Fitting a nanobody to a bacterial DUF4287 domain

A site that mixes exposed tryptophans with basic and polar side chains poses a double problem: a binder must cover the greasy rings without stranding the charges and hydrogen-bonding groups beside them. Here the site belongs to a small, largely helical bacterial protein containing a DUF4287 domain, and the binder is a nanobody of 119 residues. Every complex described is a model, and every binding outcome is a prediction drawn from it, not a measurement.

Target sequence: MKVARNLSDETIKNKTGKSTDEWNKIIEDFGSKNHTEIAKFLREKHKVNPWWAQIITNRYEWARGLRKI

Starting nanobody: EVQLVESGGGLVQPGGSLRLSCAASGRWNPWYTFGWFRQAPGQEREFVALIFEHPRKVDYSDSAKGRFTISRDNAKNTVYLQMNSLKPEDTGVYFCAAEVDSAYGQFYWGQGTQVTVSS

The two are predicted to dock like this:
């Protein structure tokens, strides 16, 4: 049986060192809206683990209306 | 919601190969990010590989790169991890994970499948 968990800002901060809001500002200052460029930026410039880089990028895109269900 | 069931683990000699499967049931969505993690006794779970669609993206930990391949078969609702050139340090319980692509996404974990690499 799997337990579903909501991903909290505390979890993101504990795993990556920054909150969702902090990451969103960093990505906004970077200036790209391209998913691949943003994820690469997080991995290479900020040394974020690929899993967390994907999650942070997804959250940024949702926050900016760049994704739809 | 998604339920995840891993299979394909076992005992293998160094240099061997295994293919792990993660069968997803319930609502399946190509927007989900799927990943494989592993955990050795006394260690935290560590990232191994991820797959995401739209855009299509796969990524690997440094230890998996070049040896492991993640893939998905949407017709079978299954995610795979092909593990080649296995080493004793690859030993651990392998977990499939799914993250819903949303502002407040949820993680779903499988129960794990044991992989043991030893002579």
């Amino acid at each position: 049986m799997k337990v579903a968990r909501n991903l909290s800002d505390e979890t993101i901060k504990n795993k990556t060192g920054k909150s969702t809001d902090e990451w969103n500002k960093i990505i906004e200052d970077f200036g790209s809206k391209n998913h691949t460029e943003i994820a690469k930026f997080l991995r290479e410039k900020h040394k974020v683990n690929p899993w967390w880089a994907q999650i942070i990028t997804n959250r940024y895109e949702w926050a900016r209306g760049l994704r739809k269900i | 919601e998604v339920q995840l069931v891993e299979s394909g683990g076992g005992l293998v000699q160094p240099g061997g190969s295994l293919r792990l499967s993660c069968a997803a049931s319930g609502r399946w969505n190509p927007w989900y990010t799927f990943g494989w993690f592993r955990q050795a006794p006394g260690q935290e779970r560590e990232f191994v590989a991820l797959i995401f669609e739209h855009p299509r993206k796969v990524d690997y930990s440094d230890s998996a790169k070049g040896r492991f391949t993640i893939s998905r078969d949407n017709a079978k609702n299954t995610v795979y991890l092909q593990m080649n050139s296995l080493k004793p340090e690859d030993t651990g319980v392998y977990f499939c994970a799914a993250e819903v692509d949303s502002a407040y996404g949820q993680f779903y974990w499988g129960q794990g499948t044991q992989v043991t690499v030893s002579s």

Residues are numbered sequentially along each chain, not by an antibody scheme. At the start, the nanobody's T33, F37, F47, L50, A97 and E99 surround the target's W51. Its CDR2 loop reaches the target's H35 and R43, while CDR3 runs from the target's N-terminal segment to W62 and R67. Each round makes substitutions in the incumbent, the best design so far, and is judged against it.

Round 1 combines F52W in CDR2 with S102A, Y104W and G105Y in CDR3. By the model, the variant is less likely to bind. F52 lies against the target's H35 and Q54, G105 makes a backbone hydrogen bond to the target's L7, and the other two positions only graze the surface. Added bulk may be the trouble, but no reliable complex emerges to show where, and the starting design stays.

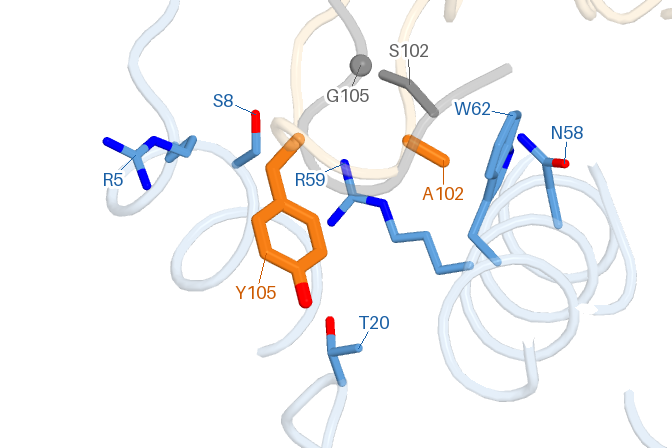
G105Y and S102A near the target's R5, S8, R59 and W62, with old side chains gray, new ones orange and target residues blue. The close-ups each come from a single predicted structure, whose polar contacts are dashed; the description keeps to bonds found in a majority of the models.

Round 2 tries G35S, L50F, P55L and F107W, and the model rates binding less likely. G35 and L50 sit by the target's W51, P55 touches its H35, and F107 rests on its L7, W52 and I55. Every replacement is larger, so crowding is plausible, though the variant's placement is too uncertain to implicate any one.

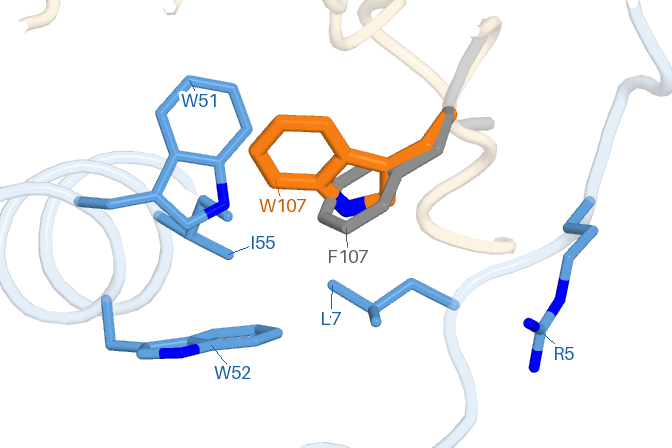
F107W laid onto the earlier pose, beside the target's L7, W51, W52 and I55.

Round 3 makes F107E alone. This nanobody is less likely to bind in the model, which cannot place it with confidence. A carboxylate replaces the ring that covered the target's L7, W52 and I55, presumably leaving that hydrophobic patch without an adequate partner in this background.

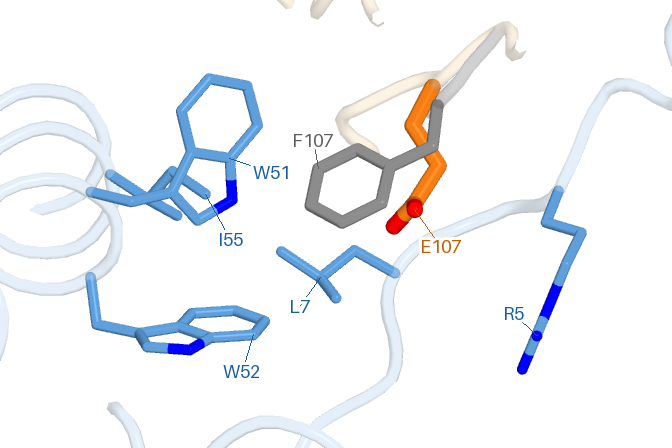
F107E laid onto the earlier pose, with the target's L7, W51, W52 and I55.

Round 4 brings T33E in CDR1 together with F52P, E53Q and P55L in CDR2. Predicted binding becomes less likely. The substitutions remove the threonine that touches the target's W51 and hydrogen-bonds to its N58, along with both rings that meet its H35. With no dependable pose, their effects cannot be separated.

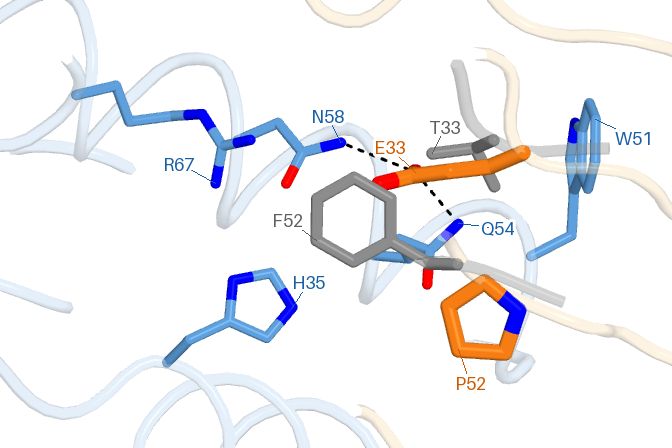
T33E and F52P among the target's H35, W51, Q54, N58 and R67.

Round 5 combines K57I, D101R, G105L and F107E. The result is more likely to bind, by the model, and becomes the incumbent with all four substitutions. I57 removes a positive charge from beside the target's R43. R101 gives up the aspartate's salt bridge to the target's R67 and hydrogen bonds to W62, making only glancing contact here. L105 trades glycine's backbone bond for packing against the target's S8, I12 and R59, and E107 hydrogen-bonds to the target's W51.

The glutamate that hurt alone is thus acceptable in company. Perhaps leucine supplies nonpolar contact in place of the lost phenylalanine, but no single substitution can take the credit.

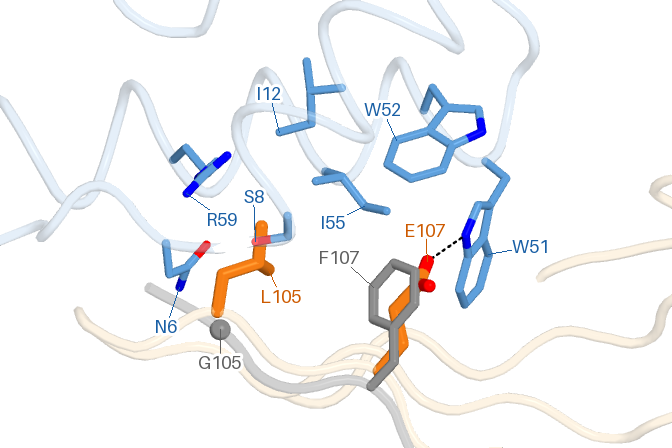
F107E and G105L with the target's S8, I12, W51, W52, I55 and R59.

Round 6 introduces S102D in CDR3 and leaves the modeled likelihood of binding about the same. The serine's backbone hydrogen bond to the target's W62 disappears, and aspartate only brushes W62 and I69. That bond appears dispensable, and the incumbent keeps serine.

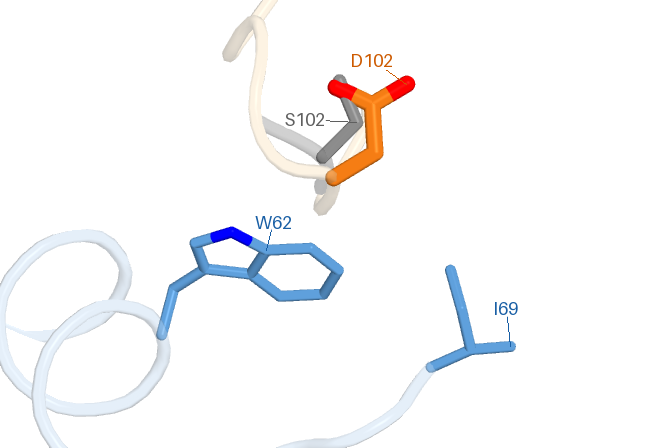
S102D beside the target's W62 and I69.

Round 7 tests L50Y in CDR2, giving a design the model finds less likely to bind. Leucine touches the target's P50, W51 and Q54; tyrosine keeps the latter two but loses P50. The pose shifts, separating the nanobody's P55 from the target's H35 and breaking the bond from its E99 to the target's N58. The ring seems too large for this space.

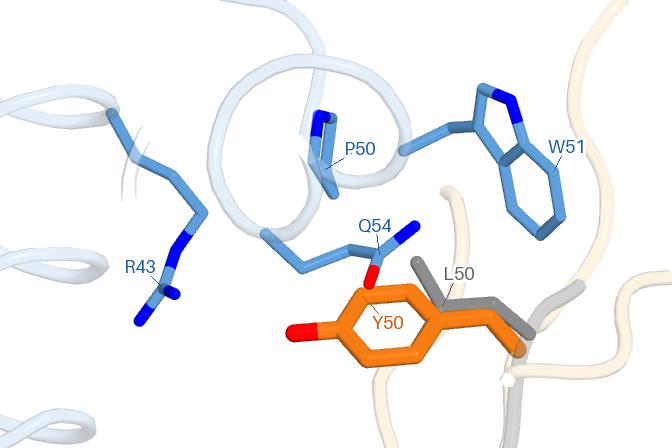
L50Y near the target's R43, P50, W51 and Q54.

Round 8 applies F52H, A97Y, E99Y and L105V. Binding is far less likely, by the model, and no trustworthy complex forms. A97 and E99 both lie against the target's W51, so two tyrosines could overfill its niche. However, the contacts at binder positions 52 and 105 are also at stake, leaving the cause open.

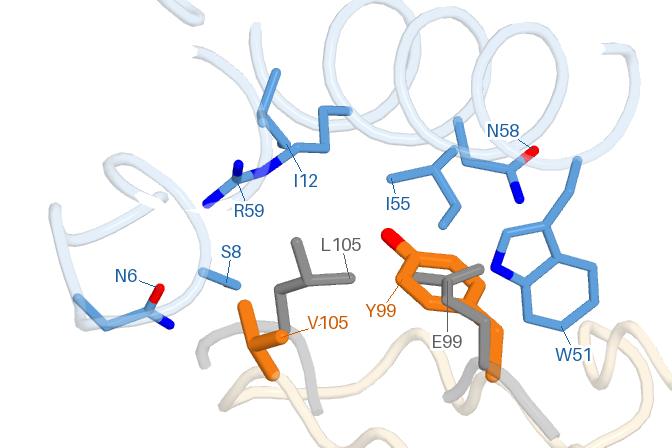
L105V and E99Y laid onto the earlier pose, with the target's S8, I12, W51, I55 and N58.

Round 9 makes F34N in CDR1, with essentially no change in the predicted chance of binding. Either side chain scarcely reaches the target's W51, which probably explains why so different a chemistry matters so little at the interface. Phenylalanine is retained.

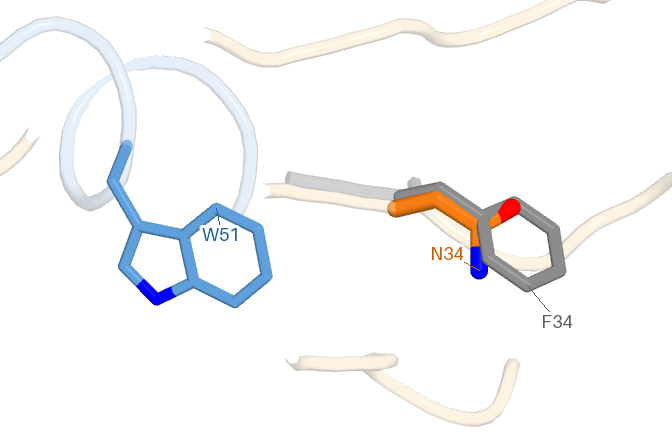
F34N and the target's W51.

Round 10 adds a hydroxyl through F52Y. The model makes this design more likely to bind, and it takes over as incumbent. The ring still meets the target's H35, now also lies against Q54 and N58, and hydrogen-bonds to N58 and R67. Although the nanobody's E99 loses its own bond to N58, tyrosine appears well suited to a spot that offers both a packing surface and polar partners.

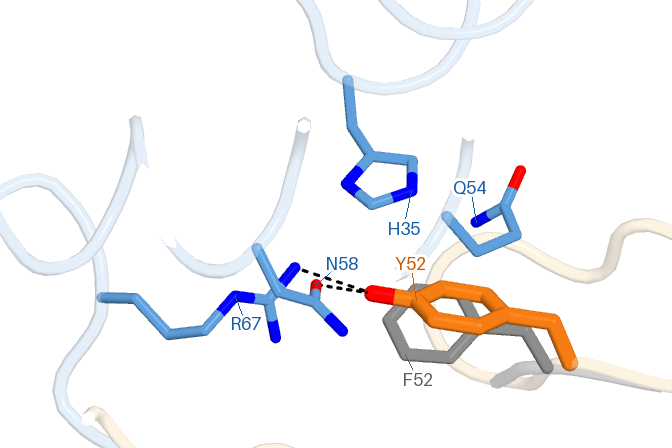
F52Y with the target's H35, Q54, N58 and R67.

Round 11 changes CDR1 with Y32I. This variant is more likely to bind according to the model and is carried forward. Neither residue makes steady contact with the target, but other binder residues gain: W31 settles against the target's R67, T33 hydrogen-bonds to its Q54, and the H54 backbone bonds to R67. Y52 and R101 each give up some contact. The benefit is probably indirect, through the positioning of the loops.

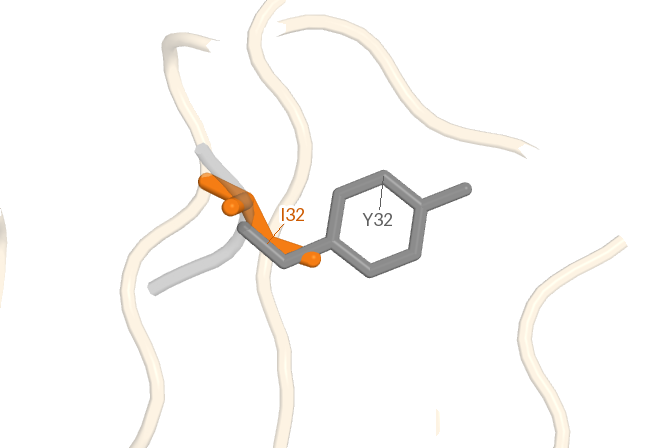
Y32I, with no target residue near enough to draw.

Round 12 substitutes T33F, and the modeled complex is far less likely to form. Phenylalanine still touches the target's W51 and Q54 but has no hydroxyl for the bond to Q54. The nanobody's R101, which in the incumbent forms a salt bridge with the target's E61 and bonds to the backbone of L66 and R67, loses those links. The ring may disturb the fit well beyond its own position.

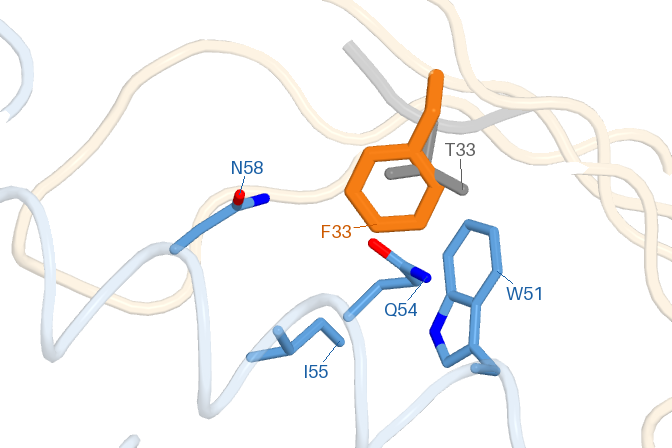
T33F beside the target's W51, Q54, I55 and N58.

Round 13 tries W31I in CDR1. By the model, the nanobody is far less likely to bind. Tryptophan spreads across the target's C-terminal R67, K68 and I69, whereas isoleucine holds no steady contact, and the bond from binder T33 to target Q54 also goes. A broad indole suits the long aliphatic stems of arginine and lysine; hydrophobicity alone seems insufficient.

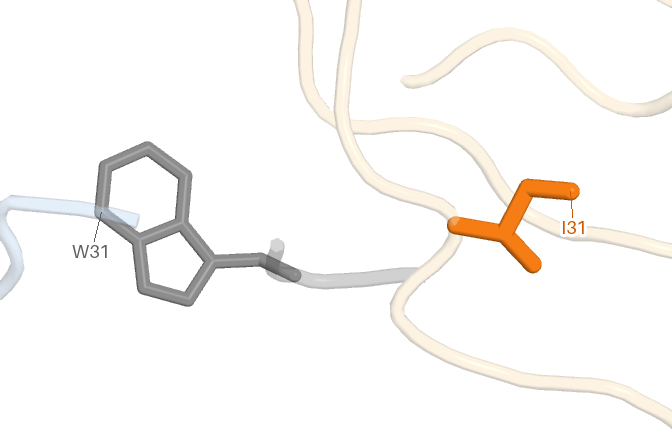
W31I with the old binder laid onto the new pose and no target residue near enough to draw.

Round 14 groups W31L, F34M, E99W and Y104H. The model judges binding far less likely and finds no convincing pose. The indole at binder position 31 is gone, as are E99's bond to the target's N58 and the tyrosine covering its M1 and A4. Round 13 makes the first loss a suspect without proving it responsible.

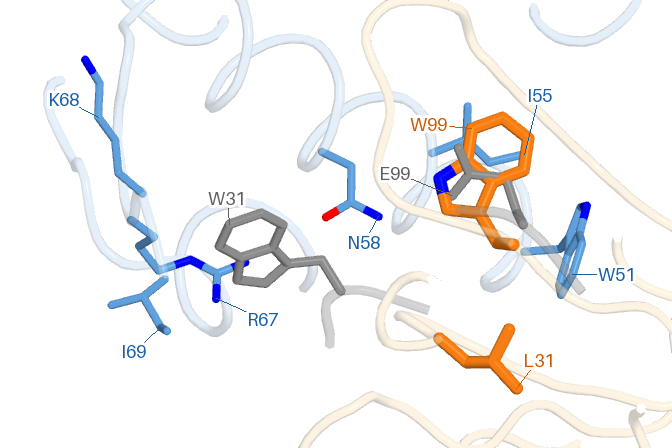
E99W and W31L laid onto the earlier pose, with the target's W51, I55, N58, R67, K68 and I69.

Round 15 combines T33I, F34M, L105Y and E107Y, yielding a variant predicted to be far less likely to bind. The new tyrosines pack against the target's L7 and make backbone bonds to L7 and R5, and Y107 keeps a hydrogen bond to W51. Yet the pose moves, I33 cannot bond to the target's Q54, and the leucine's contacts with S8, T11, W52 and I55 vanish. The new contacts apparently do not repay the old.

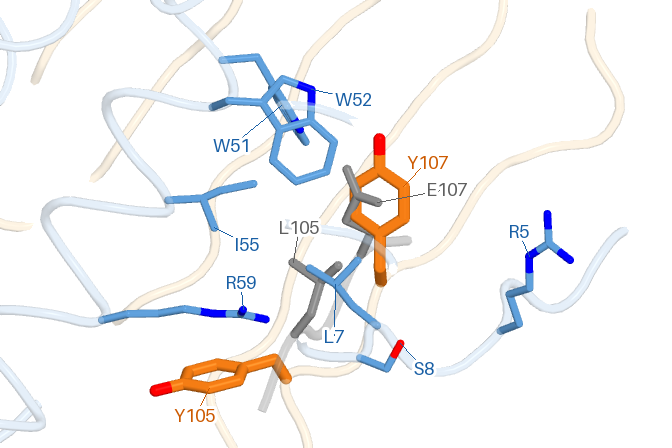
L105Y and E107Y with the target's R5, L7, S8, W51, W52 and I55.

Round 16 swaps isomers with L105I. Binding becomes far less likely in the model. Leucine packs against the target's S8, T11, W52 and I55 and bonds to S8 through its backbone; isoleucine reaches just I12 and I55. The salt bridge from binder R101 to target E61 is lost too. Branching next to the backbone probably fits this stretch of CDR3 poorly.

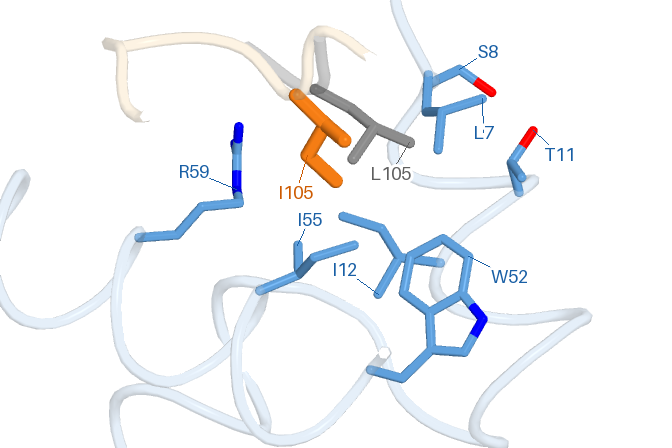
L105I among the target's S8, T11, I12, W52 and I55.

Round 17 makes P55L on its own, and the design is far less likely to bind, by the model. Both residues touch the target's H35, so the local contact does not explain the result. Elsewhere, binder Y52 loses its bond to the target's N58, while W31 and L50 lose packing on R67 and Q54 respectively. Proline may be holding CDR2 in a useful shape.

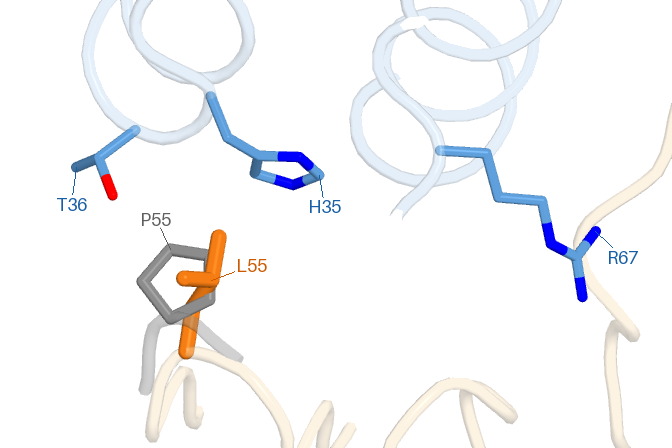
P55L near the target's H35, T36 and R67.

Round 18 joins Y52L to A97L, A98K and A103V in CDR3. The model rates this nanobody far less likely to bind. L52 keeps the target's H35 but loses Q54 and the hydrogen bonds to N58 and R67. L97 still touches the target's W51, K98 hardly does, and V103 retains W62 while losing a backbone bond to R59. Binder T33 and R101 also shed hydrogen bonds. The polar network thins, though blame cannot be apportioned.

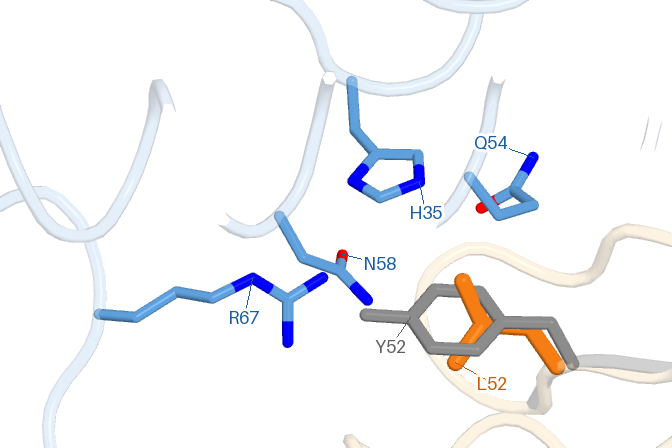
Y52L with the target's H35, Q54, N58 and R67.

The best design overall is the incumbent from round 11, carrying Y32I, F52Y, K57I, D101R, G105L and F107E. It has a confidently modeled interface and is predicted to be far more likely to bind than the start.

Final nanobody: EVQLVESGGGLVQPGGSLRLSCAASGRWNPWITFGWFRQAPGQEREFVALIYEHPRIVDYSDSAKGRFTISRDNAKNTVYLQMNSLKPEDTGVYFCAAEVRSAYLQEYWGQGTQVTVSS

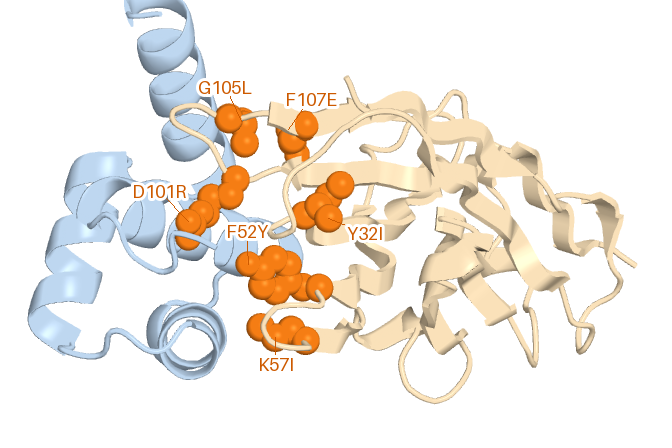
The whole final complex, with the target pale blue, the binder pale orange and side chains that differ from the start as orange spheres.

The predictions favor a close enclosure of the target's W51 by the binder's T33, F37, F47, L50, A97 and E99, with E107 supplying a hydrogen bond. Around it, they favor tryptophan at binder position 31 for the target's C-terminal tail, tyrosine at 52 to pack on H35 and bond to N58 and R67, proline at 55, and leucine at 105 against S8, T11, W52 and I55. Isoleucine at 32 seems to help from outside the interface. The favored design also pairs binder D59 with target R43 and binder R101 with target E61, and has no positive charge at 57, though none of these features is tested alone.

The models argue against aromatic bulk at binder positions 33 and 50, isoleucine at 31 or 105, leucine at 55, and glutamate at 107 without its accompanying substitutions. Positions 34 and 102 tolerate the single changes tried. Above all, the predictions favor side chains of the right shape that cover nonpolar surface while preserving the hydrogen bonds around it.